# Shaping a minibinder against a plasmid stabilization protein

The target is a plasmid stabilization protein from Pseudomonadota. Its site combines a short strand with a helical surface of hydrophobic and charged side chains.

Target sequence: MTYSLHRGAELDLLEAAKFYRQEGGAKLANRFLNEFERVAKLLVEFPGIGTPAEGRRRVHPLHDFPYSLIYRENGGHIRILVVRGHFRDPGHGESRR

Starting minibinder, 63 residues: SLEEAYAAAEELKKMPPKEARERLRKIAKDAWNGFHLFVILWEDDSDEFAKVRKAYDEVKAEA

Modelled complex:
């Protein structure tokens, strides 16, 4: 079982990592990225734990960071479409497939 | 690791476009490894990696 990142989710992650690097240095940015990876792997193992949303998407939060992963599951593959900060417009990335 | 991603990015700069795309497909099979490379390539907008960024986007569009 594996996961993939939509190009937009890669940009979302980079944007967030740059923010945390500016706010708390490389150590804080790395903690954010490590938490992302932990949750991404958790979703690969347990795809159904996220809250259902429109378009066969699910939403699951990161621990200790105000971000959530928006993803789809198809045949045991997890596709992460959006890494959304909770302060952001709920429509961010909704057209991604 | 970011160290491995940086080394890969430096090698990719020196490759012909077709070879670089083949190497990128192998790296990006693992989303986390692919993302580490993405970070190196997009951390700033320097021209140093412009060719490699284009190749990365082409590979991602195929997926």
């Amino acid at each position: 079982m594996t996961y993939s990142l939509h190009r937009g989710a890669e940009l979302d992650l980079l944007e967030a990592a740059k923010f945390y690097r500016q706010e708390g240095g490389a150590k804080l940015a790395n903690r954010f990225l490590n938490e992302f990876e932990r949750v991404a792997k958790l979703l690969v193992e347990f795809p159904g734990i996220g809250t259902p949303a429109e378009g066969r998407r699910r939403v699951h939060p990161l621990h200790d960071f105000p971000y959530s992963l928006i993803y789809r599951e198809n045949g045991g593959h997890i596709r992460i479409l959006v890494v959304r900060g909770h302060f952001r417009d709920p429509g961010h990335g909704e057209s991604r497939r | 690791s970011l160290e491995e991603a940086y080394a890969a990015a430096e090698e990719l700069k020196k490759m012909p476009p077709k070879e670089a795309r083949e190497r990128l497909r192998k790296i990006a099979k693992d989303a986390w490894n692919g993302f580490h490379l993405f970070v190196i390539l997009w951390e700033d907008d320097s021209d140093e990696f412009a060719k490699v960024r284009k190749a990365y986007d082409e590979v991602k569009a195929e997926a």

All structures and binding changes here are computer predictions, not laboratory measurements. Each trial makes swaps in the parent sequence, meaning the best binder so far, and is compared with it. Residues belong to the binder unless marked as the target's.

## The central helix and its neighbours

Q: Phe38 rests against target Arg7, Glu10, Leu11 and Leu14. Suppose p.Phe38His were present: would this be a poorer binder?

A: Yes, a far poorer one is predicted, with no reliable placement on the target. Histidine is probably too polar for this leucine patch.

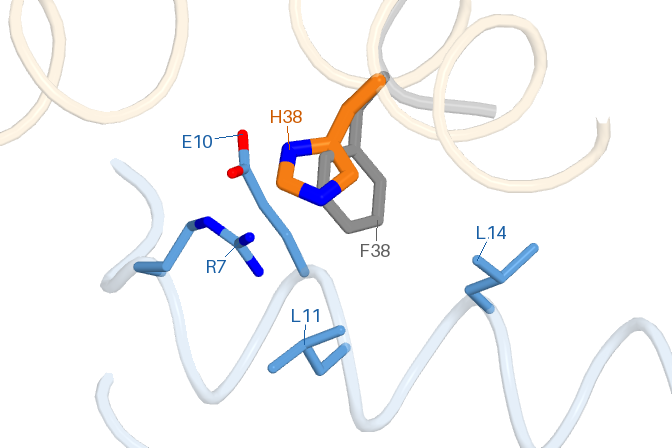
The p.Phe38His variant laid onto the earlier pose, with the old side chain gray, the new one orange, and target Arg7, Glu10, Leu11 and Leu14 blue. These views use one predicted model apiece and draw its polar contacts as dashes; the text counts only contacts that most of the models share.

Q: Trp32 touches target Leu33, Phe36 and Glu37, hydrogen bonding to the last. Does p.Trp32Val weaken or strengthen the association?

A: Neither, by the prediction. Val32 meets target Lys41, while Phe35 takes up target Phe36 and Glu37, perhaps compensating for the missing ring. The parent sequence stays.

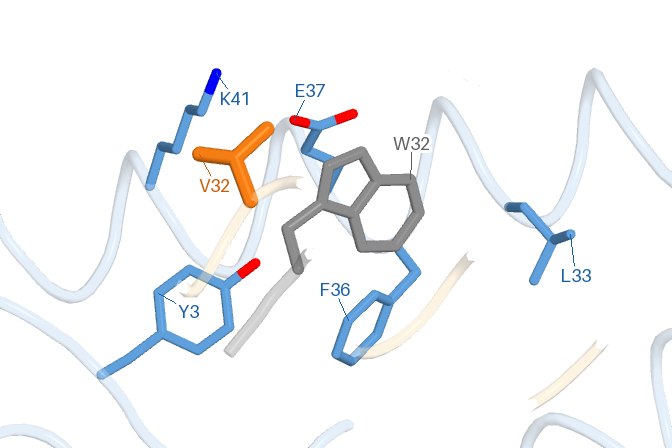
Swap p.Trp32Val with target Tyr3, Leu33, Phe36, Glu37 and Lys41.

Q: Lys60 forms a salt bridge with target Glu10 and a hydrogen bond to the backbone of target Leu5. Does p.Lys60His lose or gain affinity?

A: It loses much predicted affinity, and its pose is uncertain. Shorter and mostly neutral, histidine probably cannot supply either link.

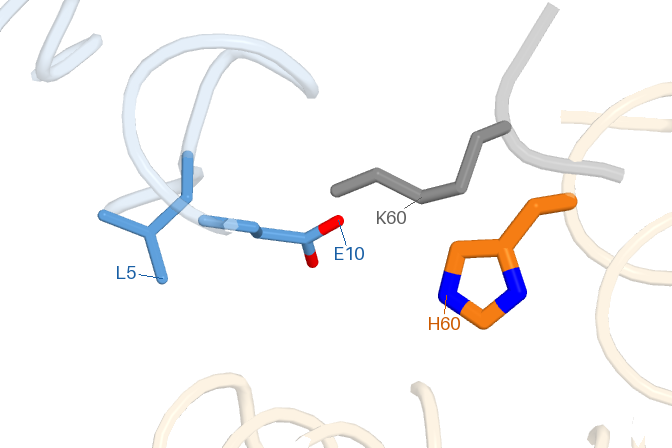
Swap p.Lys60His with target Leu5 and Glu10.

Q: Ala28 has no steady partner, Ala31 touches target Tyr3 and Ser4, and Trp32 meets target Leu33, Phe36 and Glu37. Would p.Ala28Ile, p.Ala31Ser and p.Trp32Gly compromise the hold?

A: Unlikely; the modelled hold tightens, and all three enter the parent sequence. Ile28 and Ser31 lack steady contacts, and Gly32 only grazes target Tyr3. The binder shifts, bringing Leu2 onto target Asn30 and Leu33, and Phe35 away from target Leu5 and Glu10 onto target Phe36. This reseating may explain the gain, but no single swap can be credited.

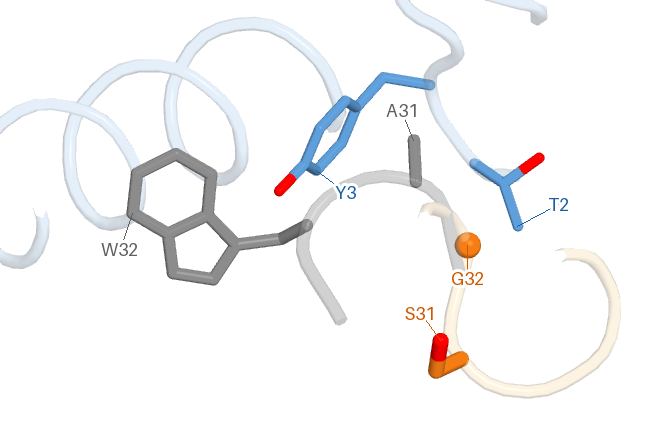
Swaps p.Trp32Gly and p.Ala31Ser with target Thr2 and Tyr3, the old binder laid onto the new pose.

## The hydrophobic middle and its polar borders

Q: Leu2 touches target Asn30 and Leu33, Phe35 lies against target Leu13, Leu33, Phe36 and Glu37, and Phe38 covers the target's leucine patch. Would p.Leu2Lys, p.Phe35Glu and p.Phe38Ile strengthen the grip?

A: No, the predicted grip weakens sharply, leaving no dependable pose. Putting charges against hydrophobic surface is a plausible cause.

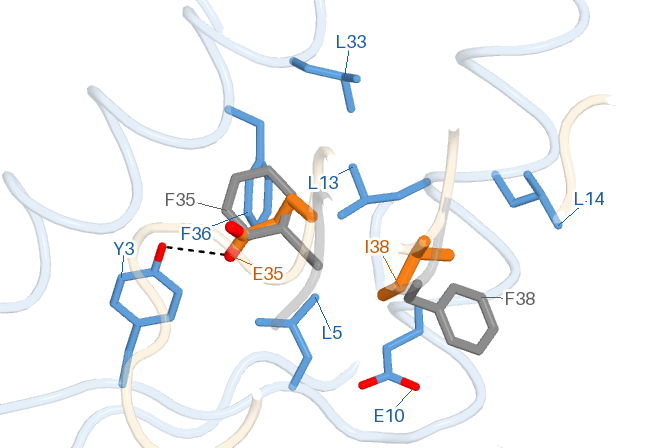
Swaps p.Phe35Glu and p.Phe38Ile with target residues including Leu13, Leu14, Leu33 and Phe36.

Q: Gly32 grazes target Tyr3, Asn33 touches target Leu5, and Phe35 sits among target Leu13, Leu33 and Phe36. Would p.Gly32Val, p.Asn33Lys and p.Phe35Arg be worth keeping?

A: No, computed binding declines. Val32 meets target Glu37, and Lys33 has no steady partner. Arg35 retains target Leu13 and Phe36, bonds to target Tyr3 and forms a salt bridge with target Glu37. These links may not repay the cost of partly burying a charge.

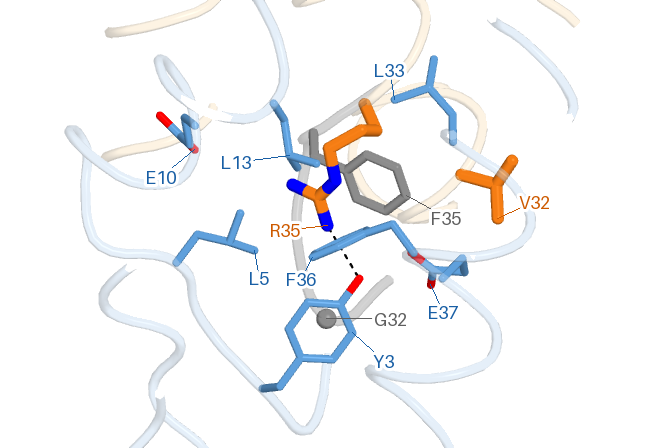
Swaps p.Phe35Arg and p.Gly32Val with target residues including Tyr3, Leu13, Phe36 and Glu37.

Q: Tyr56 hydrogen bonds to target Glu10. With p.Tyr56His, would the binder become poorer?

A: Yes, far poorer in the prediction, with its placement unresolved. Histidine probably falls short of the carboxylate that tyrosine's hydroxyl reaches.

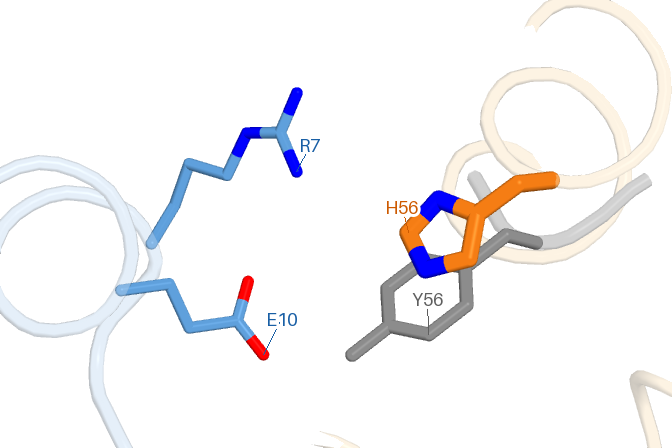
Swap p.Tyr56His with target Arg7 and Glu10.

Q: Asn33 touches target Leu5, Phe35 occupies the hydrophobic middle, and Lys60 links target Leu5 and Glu10. Do p.Asn33Lys, p.Phe35Arg and p.Lys60Tyr weaken or strengthen the association?

A: They greatly weaken the modelled association, and no trustworthy pose emerges. Losing lysine's salt bridge may compound the cost of replacing phenylalanine.

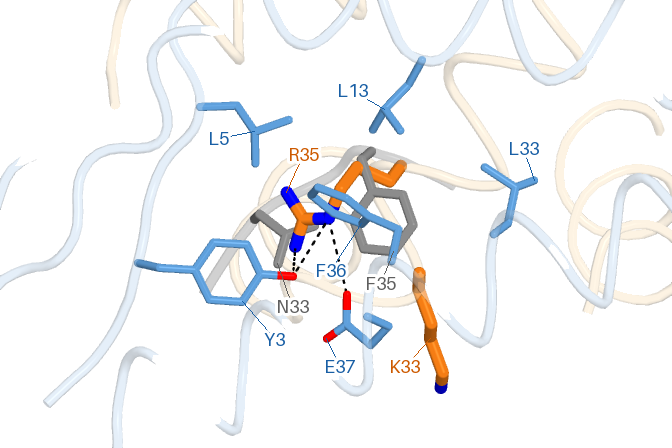
Swaps p.Phe35Arg and p.Asn33Lys with target residues including Leu5, Leu13 and Phe36.

Q: Asn33 and Phe35 sit as before, while Glu43 pairs with target Arg21 and has a backbone hydrogen bond with target Lys18. Is affinity lost or gained with p.Asn33Trp, p.Phe35Met and p.Glu43Val?

A: Predicted affinity falls steeply, with no clear binding arrangement. Removing both an aromatic anchor and a salt bridge could explain it, though tryptophan's bulk may contribute.

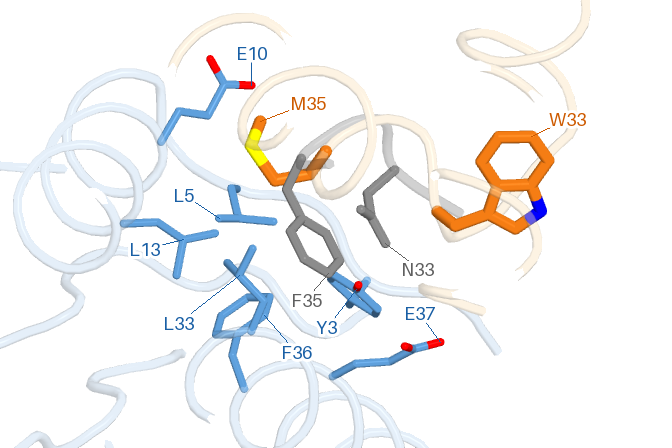
Swaps p.Phe35Met and p.Asn33Trp with target residues including Tyr3, Leu5, Leu13 and Phe36.

Q: Leu2 meets target Asn30 and Leu33, Phe38 covers target Leu11 and Leu14, and Lys60 pairs with target Glu10. Would p.Leu2Gln, p.Phe38Asp and p.Lys60Met compromise the hold?

A: Yes, severe weakening is expected, and the pose is doubtful. Adding an acid near target Glu10 while removing its positive partner probably creates repulsion.

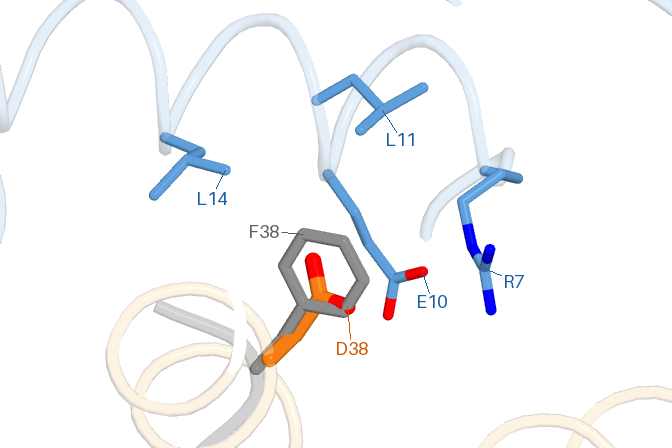
Swap p.Phe38Asp laid onto the earlier pose, with target Arg7, Glu10, Leu11 and Leu14.

Q: Asn33 touches target Leu5, Tyr56 bonds to target Glu10, and Asp57 pairs with target Arg7. Would p.Asn33Tyr, p.Tyr56Asn and p.Asp57Lys strengthen the grip?

A: No, the computed grip is far weaker, without a reliable pose. Asn56 may be too short to bond, and Lys57 may repel target Arg7.

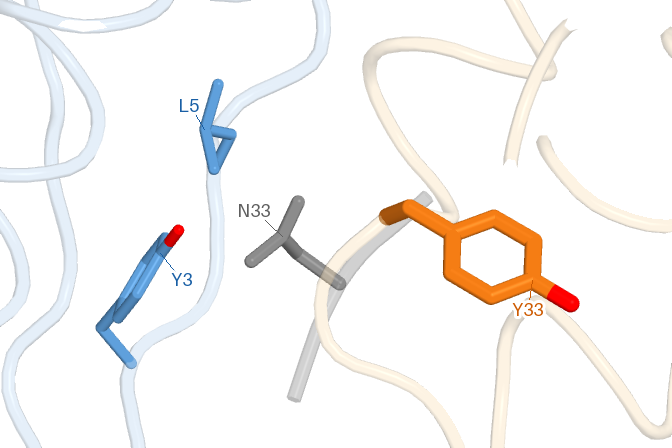
Swap p.Asn33Tyr laid onto the earlier pose, with target Tyr3 and Leu5.

Q: Phe38 spans target Arg7, Glu10, Leu11 and Leu14. If p.Phe38Gln were adopted, would it be worth keeping?

A: No, predicted binding drops heavily and the placement becomes uncertain. Like histidine, glutamine seems a poor substitute for a broad nonpolar ring.

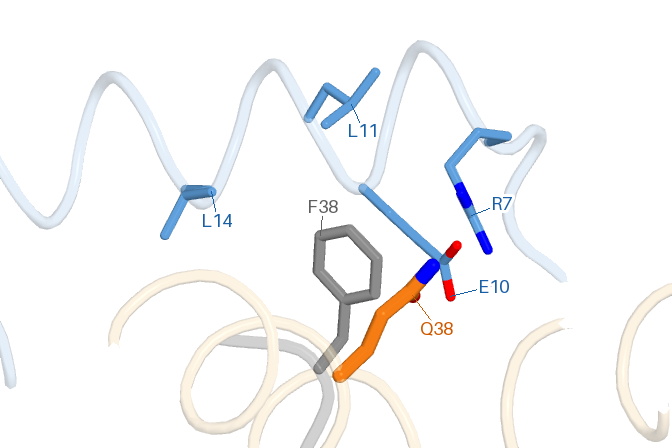
Swap p.Phe38Gln laid onto the earlier pose, with target Arg7, Glu10, Leu11 and Leu14.

Q: Leu2 and Phe35 share target Leu33, and Glu43 pairs with target Arg21. Suppose p.Leu2Gln, p.Phe35Tyr and p.Glu43His were present: would binding be poorer?

A: Yes, much poorer as modelled, with no convincing pose. Weaker hydrophobic packing and a lost charge pair may add up.

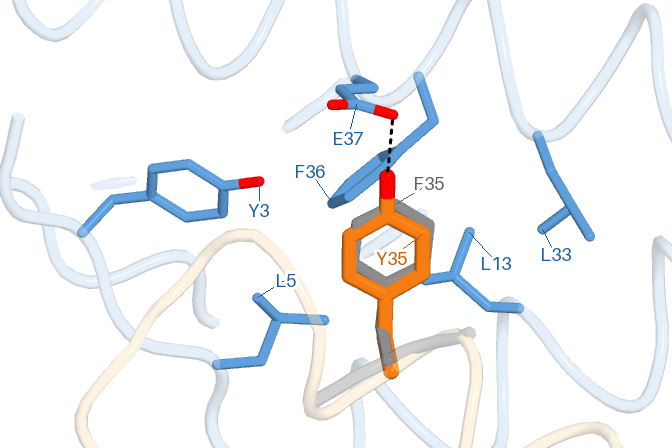
Swap p.Phe35Tyr with target residues including Leu13, Leu33 and Phe36.

Q: Phe35 contacts target Leu13, Leu33, Phe36 and Glu37. Does p.Phe35Tyr alone weaken or strengthen the association?

A: It weakens the predicted association, though less than the preceding combination. Tyr35 touches target Tyr3, Leu5, Leu13 and Phe36 and hydrogen bonds to target Glu37, but both it and Leu2 lose target Leu33. Accommodating the hydroxyl apparently disturbs the packing.

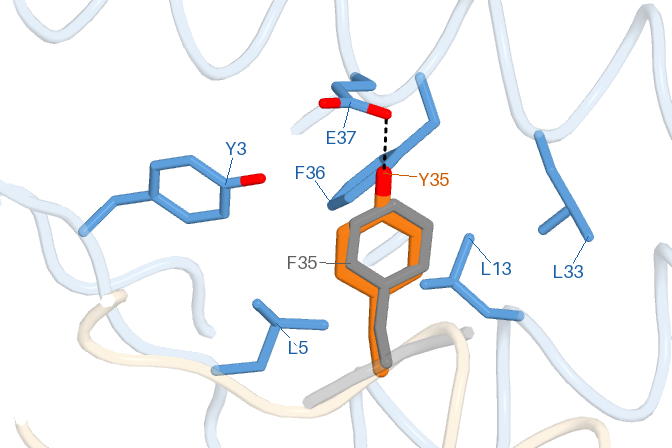
Swap p.Phe35Tyr with target Tyr3, Leu5, Leu13, Leu33, Phe36 and Glu37.

## The rim and the leucine patch

Q: His36 only brushes target Leu33 and Glu37. Does p.His36Arg lose or gain affinity?

A: It gains predicted affinity and joins the parent sequence. Arg36 hydrogen bonds to target Asn34 and forms a salt bridge with target Glu37, while Val39 meets target Leu13. Arginine's reach and charge probably suit this polar rim, where it leaves Phe35's contacts intact.

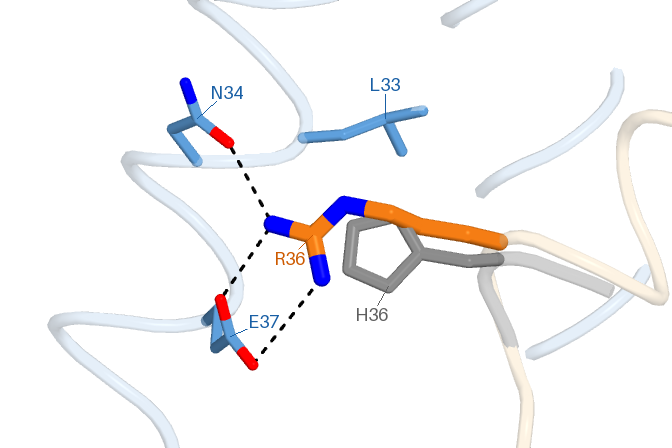
Swap p.His36Arg with target Leu33, Asn34 and Glu37.

Q: Asn33 now touches target Tyr3 and Leu5, hydrogen bonding to the tyrosine. Would p.Asn33Arg compromise the hold?

A: Unlikely; the computed hold tightens greatly, and the swap is kept. Arg33 has no steady target contact, so its own contacts do not explain the gain. Ser31 now touches target Tyr3 and bonds to its backbone, Glu3 bonds to target Asn30, and Val39 leaves target Leu13. The benefit may be indirect.

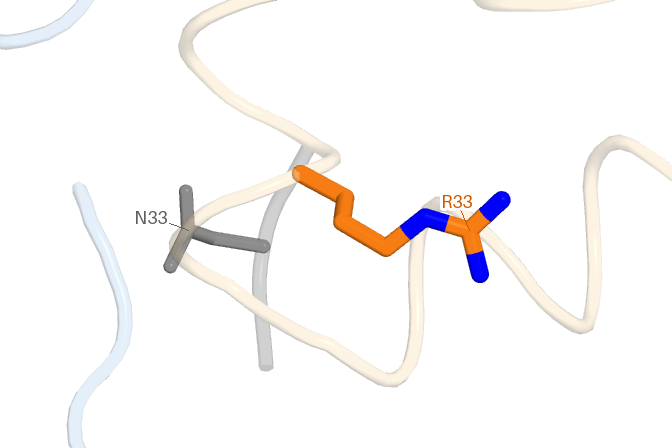
Swap p.Asn33Arg, the old binder laid onto the new pose, with no target residue near enough to draw.

Q: Phe38 covers the target's leucine patch, Trp42 skims target Arg7 and Leu14, and Glu43 pairs with target Arg21. Would p.Phe38Met, p.Trp42Tyr and p.Glu43Gln strengthen the grip?

A: No, the predicted grip weakens. Met38 reaches only target Glu10 and Leu14, Tyr42 rests on target Leu14, and Gln43 touches target Arg21, whose salt bridge passes to Asp44. Val39 gains target Ala17 and Leu33, but Tyr56 and Asp57 lose their polar links. Those losses and thinner coverage of the patch probably outweigh the additions.

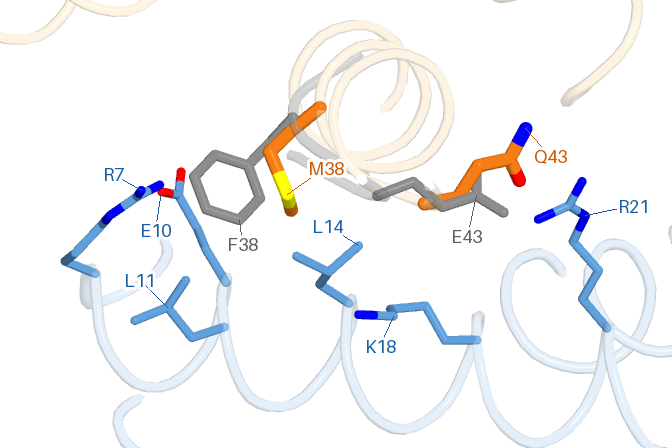
Swaps p.Phe38Met and p.Glu43Gln with target residues including Glu10, Leu14 and Arg21.

## The whole interface

The best design carries p.Ala28Ile, p.Ala31Ser, p.Trp32Gly, p.Asn33Arg and p.His36Arg, and is predicted to bind far better than the start.

Final sequence: SLEEAYAAAEELKKMPPKEARERLRKIIKDSGRGFRLFVILWEDDSDEFAKVRKAYDEVKAEA

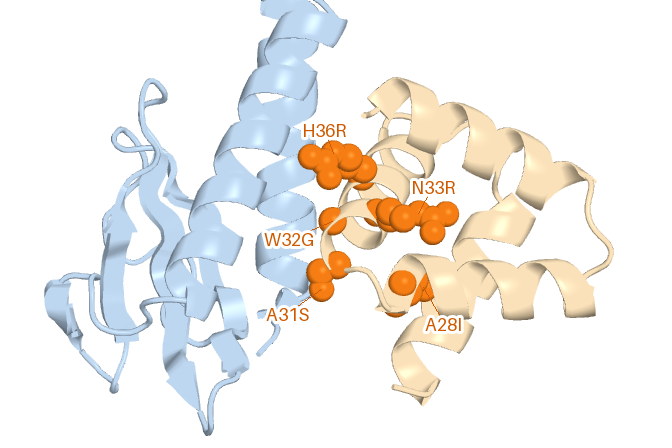
The final complex, target pale blue and binder pale orange, with side chains that differ from the start as orange spheres.

The predictions favor two nonpolar aromatic anchors: Phe35 against target Leu13, Leu33 and Phe36, and Phe38 against target Leu11 and Leu14. Around them they favor long polar side chains, with Tyr56 and Lys60 reaching target Glu10, and Arg36 reaching target Asn34 and Glu37. Arginine is also preferred at binder position 33, for unclear reasons.

Hydrophobic Leu2 and the acids Glu43 and Asp57, which face target arginines, look worth retaining, though they change only in combined trials. Binder position 32 needs no bulk. The predictions disfavor polar or charged replacements for either phenylalanine, even those that add hydrogen bonds, and shorter or uncharged substitutes for the partners of target Glu10.